The binder covered a largely hydrophobic surface on a nitroreductase family deazaflavin-dependent oxidoreductase from Actinomycetota. This surface ran from a loop of prolines and tryptophan, along a helix studded with aromatic residues and arginines, to a basic loop, with a further aromatic patch alongside. All structures and outcomes here are a model's predictions, plausible but untested by experiment.

Target sequence: MGTTTAKRPWVPPRWFKRAAWRIHRWIYRVSDGRRGLKRPSAGKSGLLRLRAIGRRSGEERAVILAYFEDGDRYVTLAMNGWDDPAPQWWLNLCAQPDVVVDTVDGPRLVHGRAAEGDERQRLWAALGAHEGWGAGIDRFAALRSRETPVVVLEPRAE

Starting minibinder, 93 residues: GVLYEDKDGKLLTADEVDDEGEETVMRYMDKISKLVQSQDEEKIKVFNKYADRFKKAEKKLEKQKTDEDKTKIFVEIKDLMQEYLDDVEALEQ

The two are predicted to dock like this:
Amino acid sequence: MGTTTAKRPWVPPRWFKRAAWRIHRWIYRVSDGRRGLKRPSAGKSGLLRLRAIGRRSGEERAVILAYFEDGDRYVTLAMNGWDDPAPQWWLNLCAQPDVVVDTVDGPRLVHGRAAEGDERQRLWAALGAHEGWGAGIDRFAALRSRETPVVVLEPRAE
Amino acid sequence: GVLYEDKDGKLLTADEVDDEGEETVMRYMDKISKLVQSQDEEKIKVFNKYADRFKKAEKKLEKQKTDEDKTKIFVEIKDLMQEYLDDVEALEQ
Repeated sequence: MGTTTAKRPWVPPRWFKRAAWRIHRWIYRVSDGRRGLKRPSAGKSGLLRLRAIGRRSGEERAVILAYFEDGDRYVTLAMNGWDDPAPQWWLNLCAQPDVVVDTVDGPRLVHGRAAEGDERQRLWAALGAHEGWGAGIDRFAALRSRETPVVVLEPRAE
Repeated sequence: GVLYEDKDGKLLTADEVDDEGEETVMRYMDKISKLVQSQDEEKIKVFNKYADRFKKAEKKLEKQKTDEDKTKIFVEIKDLMQEYLDDVEALEQ
């Protein structure tokens, strides 16, 4: 029984994703870490900088991520622009989950983990309600061969 | 600070030049994120209209060695992004 081929959603090509990473790194470098951040608001994602630690190098590997707030926690998605490989920042965070994030309100000490079970289900629905990701994230997640982690960054003691 | 002039003679600092570029880049990235969500075929055509020039500019950037030369390529990329934004705004009315 043949299946009807559904049209795959358009996503930016891989060269564009590499260019976007280079541009974000340039903004970070020229702004001395102060720019490129955005406060989240109702239904709109913010931008934070995750100061991951390279799992092989031991050096800081900062990345700008869209996020929303769930109580005092920050929530993002380890999606690599909906490309199949896991993002390097997620692999680094798994290896060293106790890191700093920069928000518009300053640095925060956090512990990163994947949401599971009922928490994952609730947060996945919330992602679908935010303009930054939007409805239809199930369709985009199907482009990937494995479950896309919902990443929770929990404040930790100072 | 270093003083720059735009083509209209307005004096700019290095921070002001970077601020304008950052704003354009952030607006562009936001529009691309929303395009992935909307799947608007007319806006995808606009993305593709600029794709070859973006790709070439990004490859030039990869090969630059000095900050001054990199900045020239970033300005080229910013200008392409602004052209995209103008075209998309025209579609949105």

## Variant 1: E58F

E58F, in the binder's second helix, ranked about level with the start, which remained the current lead. Glu58 had touched target Ala19 and formed a salt bridge with Arg22. Phenylalanine lay against both but could not pair charges. The binder also shifted, drawing its Glu22 and Val25 away from target Ile27.

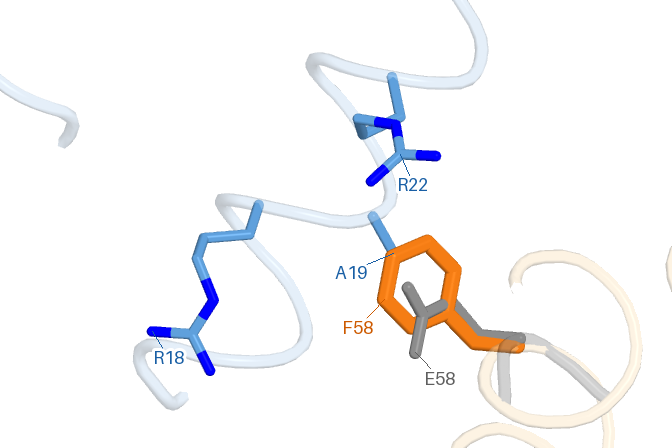
E58F beside target Ala19 and Arg22, with the old side chain gray, the new one orange and target residues blue. The close-ups each come from a single predicted structure, whose polar contacts are dashed; the text goes by what most predictions agree on, which may be fewer bonds.

## Variant 2: L61F

L61F, also in the second helix, ranked higher and became the current lead. Leucine had rested against target Arg22, whereas phenylalanine met Trp26. The binder moved, bringing its third-helix Asp67 and Lys70 onto that tryptophan too, Asp67 through a hydrogen bond. Both the aromatic pairing and the new placement may have helped.

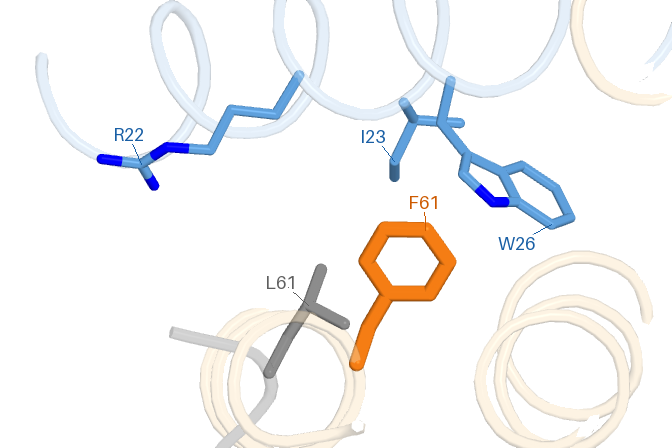
L61F with target Arg22, Ile23 and Trp26.

## Variant 3: F47L

F47L left the ranking essentially unchanged and was not kept. From the second helix, Phe47 had spanned target Trp10, Pro13 and Phe16, while the smaller leucine reached only Trp10. The other contacts were apparently dispensable in this setting.

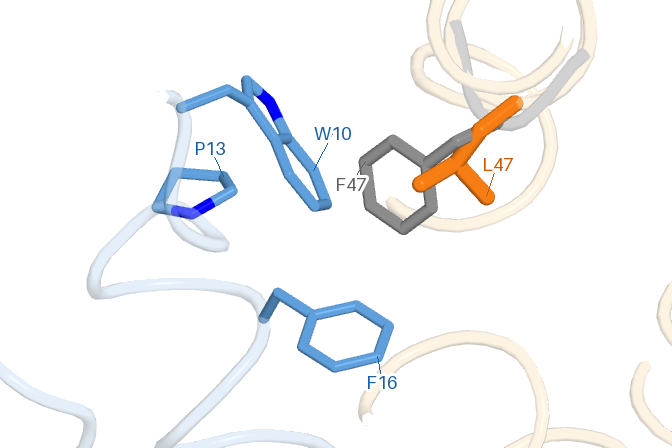
F47L with target Trp10, Pro13 and Phe16.

## Variant 4: Q37Y

With Q37Y, the design was far more likely to bind, by the model, and the change was carried forward. At the end of the first helix, Gln37 had touched target Gly134 and hydrogen-bonded to the backbone of Glu131. Tyrosine instead settled among target Trp133, Gly136, Ile137 and Phe140 and formed a hydrogen bond with Trp82. A ring with a polar tip probably suited this patch because it could cover nonpolar surface while engaging a polar partner.

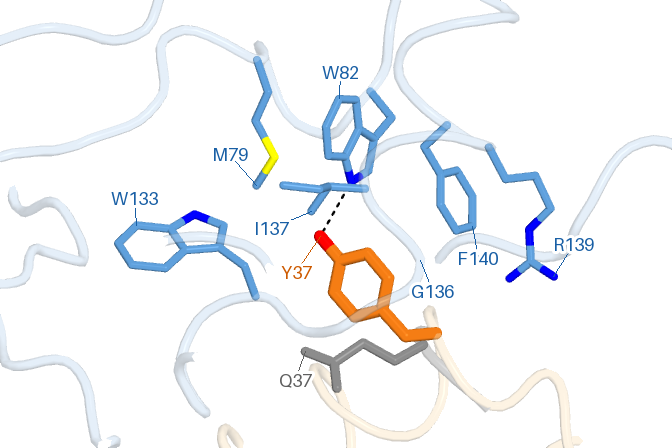
Q37Y with target Trp82, Trp133, Ile137 and Phe140.

## Variant 5: E22Y

E22Y, in the first helix, ranked lower and was set aside. Tyrosine retained glutamate's hydrogen bond to the backbone of target Gly36 and lay against Ile27, Arg35 and Gly36, but gave up the salt bridge with Arg35. Binder Glu16 and Val17 also lost contacts with the target helix. The ring's added packing may have been too little to offset these losses.

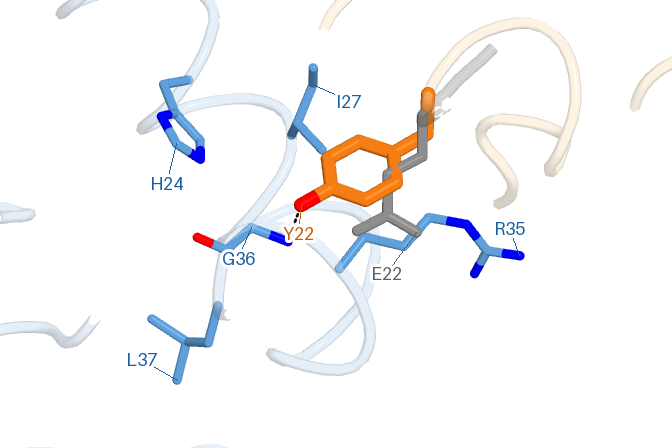
E22Y with target Ile27, Arg35 and Gly36.

## Variant 6: E22Y and V25Y

Together, E22Y and V25Y ranked higher than the current lead, and both were kept. Binder Tyr22 behaved as before, with the same accompanying losses. One helical turn away, Val25 had touched only target Ile27. Tyr25 extended across target Ile23, His24 and Ile27, hydrogen-bonding to His24 and the backbone of Ala20.

Comparison with the previous variant credits V25Y, probably for combining broader packing with polar contacts. It was never tried alone, so whether it needed binder Tyr22 remained unknown.

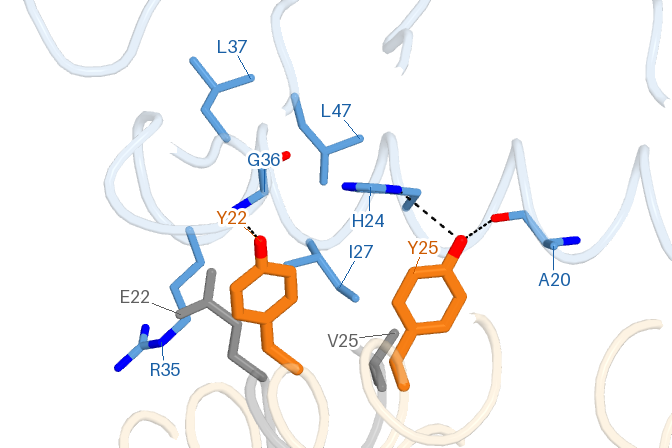
E22Y and V25Y with target Ala20, His24, Ile27, Arg35 and Gly36.

## Variant 7: K70F

The model judged K70F, in the third helix, less likely to bind, so lysine stayed. Both side chains lay against target Trp26. Elsewhere, binder Phe61 gained contact with target Arg22, and binder Tyr37 lost touch with target Ile137. A flexible, positively charged chain may have suited this side of the tryptophan better, though the contacts did not establish why.

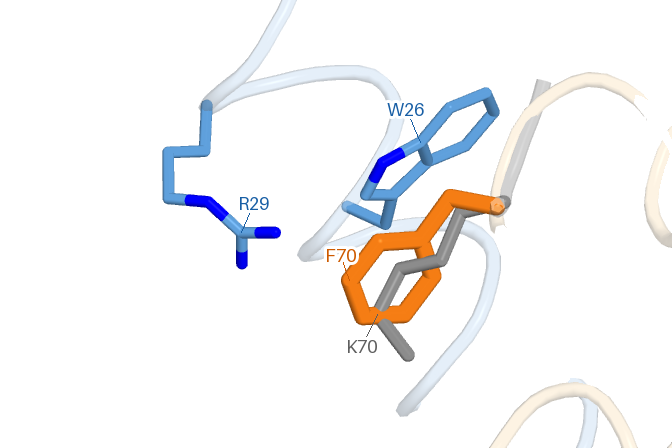
K70F with target Trp26 and Arg29.

## Variant 8: I44V and E58F

Combining I44V with E58F made no appreciable difference to the ranking, and neither was retained. Early in the second helix, valine touched target Trp10 as isoleucine had. Phe58 now reached target Trp15, Phe16, Ala19 and Ile23, at the cost of the salt bridge with Arg22, while binder Ile77 lost contact with target Ile23.

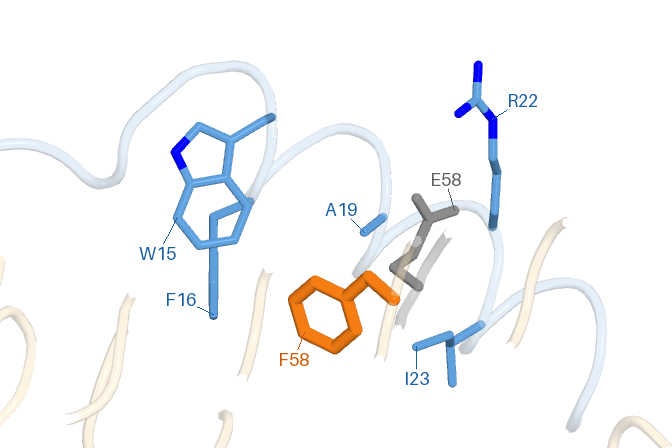
E58F with target Trp15, Phe16, Ala19, Arg22 and Ile23.

## Variant 9: E58F

E58F alone also ranked alongside the current lead and was dropped. The ring made the same contacts as in the double change, suggesting that I44V had mattered little. In each variant bearing Phe58, nonpolar packing seemed roughly to balance the lost salt bridge and displaced contacts.

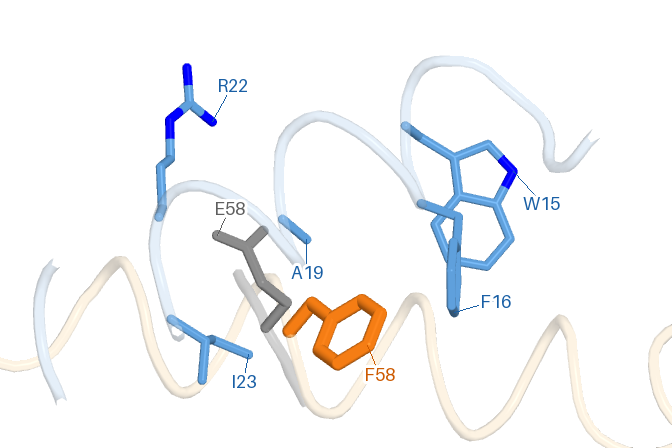
E58F near target Trp15, Phe16, Ala19, Arg22 and Ile23.

## Variant 10: Y28F

Y28F was about as likely to bind as the current lead, by the model, and was not adopted. Either ring at this first-helix position rested on target Phe16, so the hydroxyl appeared to contribute little.

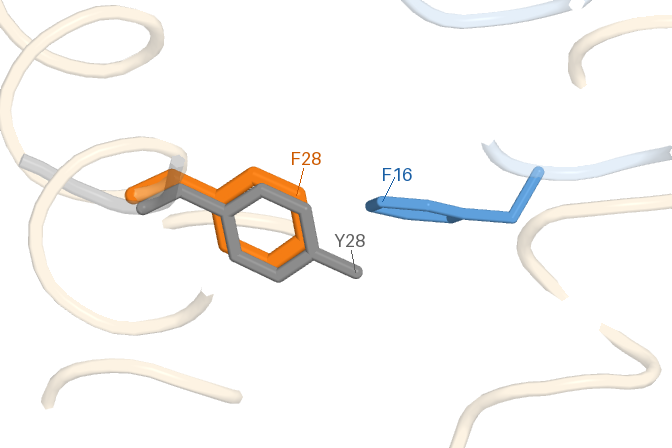
Y28F with target Phe16.

## Variant 11: F54Y

The ranking held steady with F54Y, and phenylalanine stayed in the second helix. Tyrosine preserved the contact with target Trp15 and added Phe16. Several binder residues already covered that phenylalanine, perhaps leaving little to gain.

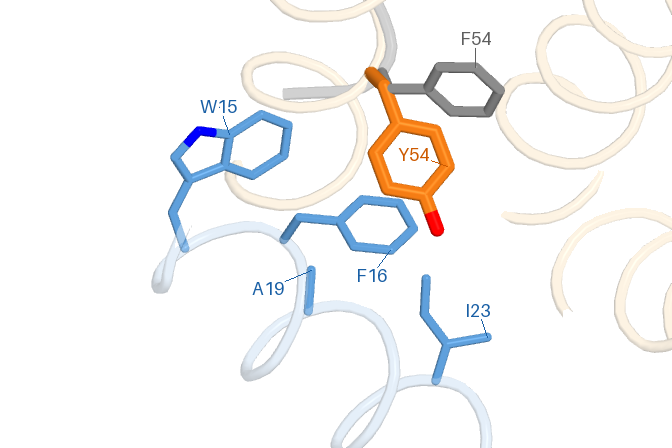
F54Y with target Trp15, Phe16, Ala19 and Ile23.

## Variant 12: I77Y

I77Y, in the third helix, ranked far lower and was rejected. Both residues touched target Ile23, so the contacts did not explain the drop. One possibility is that a bulky ring with a polar tip fitted poorly where the binder's helices met the target.

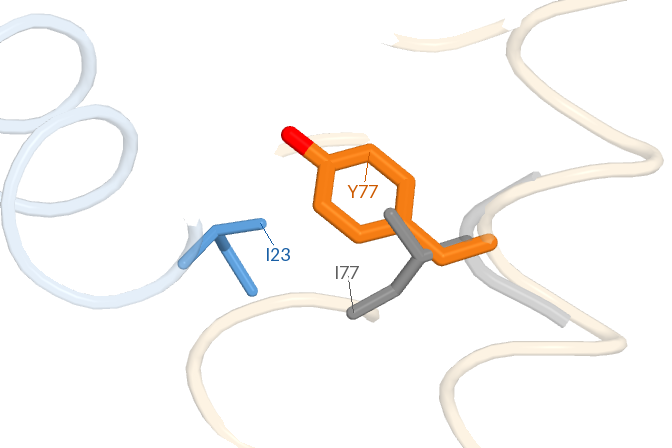
I77Y with target Ile23.

## Variant 13: D18V

D18V made binding more likely, by the model, and joined the current lead. In the first helix, Asp18 had only grazed target Trp26, Val30 and Arg35, whereas valine sat against Trp26 and Val30. Binder Asp19 also gained a salt bridge with target Arg34, and binder Glu58 reached target Ile23. Because shielding a charge from water is costly, a small hydrophobic side chain was plausibly the better match for this nonpolar spot.

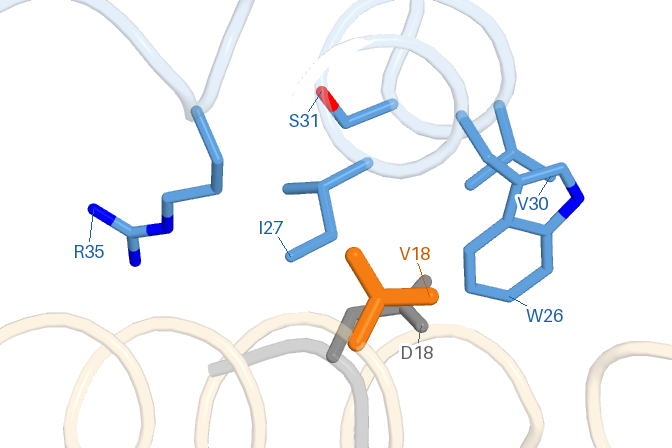
D18V with target Trp26, Val30 and Arg35.

## Variant 14: F47W

F47W ranked about the same as the current lead and was not kept. Tryptophan maintained the contacts with target Trp10, Pro13 and Phe16 and added Trp15, while binder Glu41 gained a salt bridge with target Lys7. Taken with F47L, this suggested a position tolerant of different hydrophobic sizes.

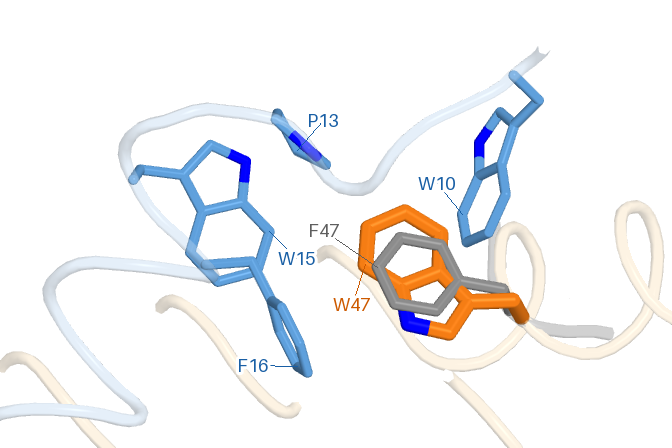
F47W with target Trp10, Pro13, Trp15 and Phe16.

## Variant 15: Y22I and E62D

The pair Y22I and E62D ranked far lower, and both were discarded. Binder Ile22 still touched target Ile27, Arg35 and Gly36 but lacked tyrosine's hydrogen bond to the Gly36 backbone. In the second helix, the shorter Asp62 preserved the salt bridge with target Arg22. Farther off, binder Asp19 lost its bridge to target Arg34, and binder Tyr37 its hydrogen bond to target Trp82. These polar losses may have contributed, but neither change could be blamed separately.

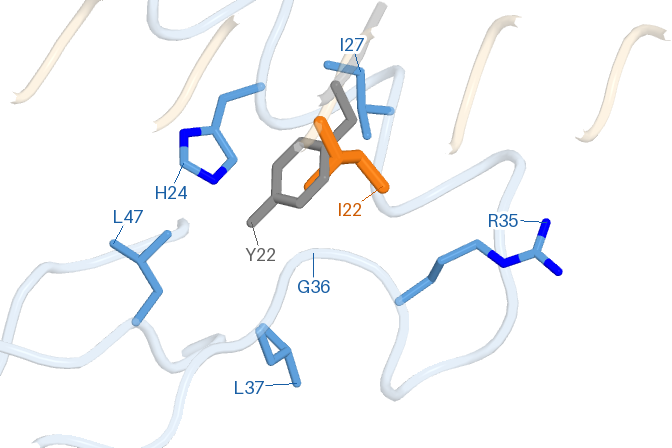
Y22I with target Ile27, Arg35 and Gly36.

## Variant 16: K55R

K55R produced no real movement in rank, so the current lead stood. Arginine lay against target Trp15 from the second helix just as lysine had, consistent with their similar length and charge. The salt bridge from binder Asp19 to target Arg34 disappeared without evident cost.

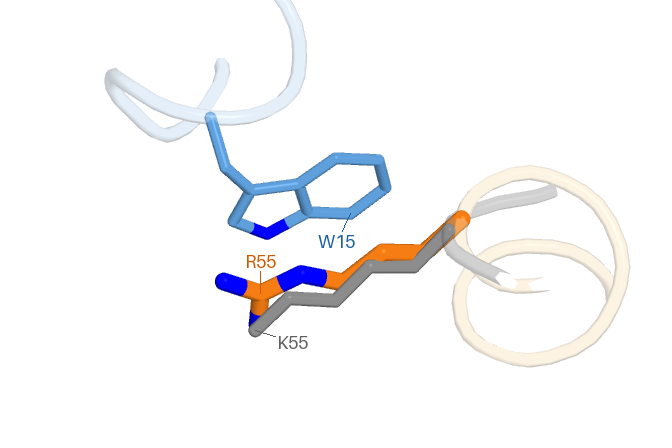
K55R with target Trp15.

## The final design and what the target favored

The best design overall was variant 13, carrying D18V, E22Y, V25Y, Q37Y and L61F. It ranked far higher than the start, and its interface was predicted with confidence.

Final sequence: GVLYEDKDGKLLTADEVVDEGYETYMRYMDKISKLVYSQDEEKIKVFNKYADRFKKAEKKFEKQKTDEDKTKIFVEIKDLMQEYLDDVEALEQ

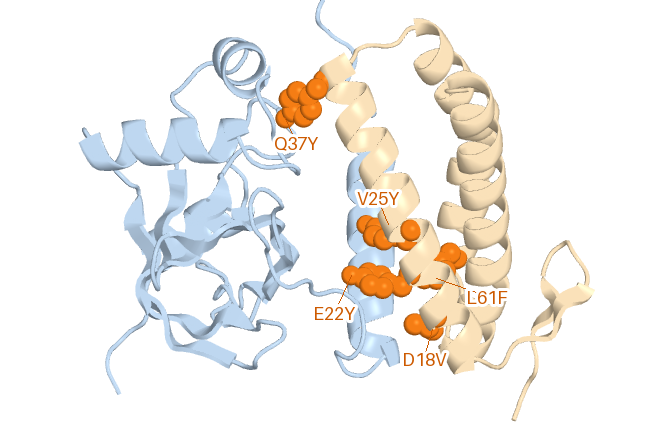
The final complex, with the target pale blue, the binder pale orange and side chains that differ from the start as orange spheres.

The predictions favored tyrosines able to pack and hydrogen-bond at once: at binder position 37, against target Trp82, Trp133 and Phe140, and at position 25, against target Ile23, His24 and Ile27. Tyrosine at binder position 22 was favored only in company with Tyr25. Around target Trp26, the model preferred an aromatic ring at binder position 61, a small hydrophobic residue at 18 and lysine at 70. Binder Asp19, Glu58 and Glu62 paired with target arginines, although Glu58 was replaceable.

Near target Trp10, Trp15 and Phe16, similar side chains at binder positions 28, 44, 47, 54 and 55 were tolerated without benefit. The predictions argued against tyrosine at binder position 77, phenylalanine at 70, and isoleucine at 22 combined with aspartate at 62.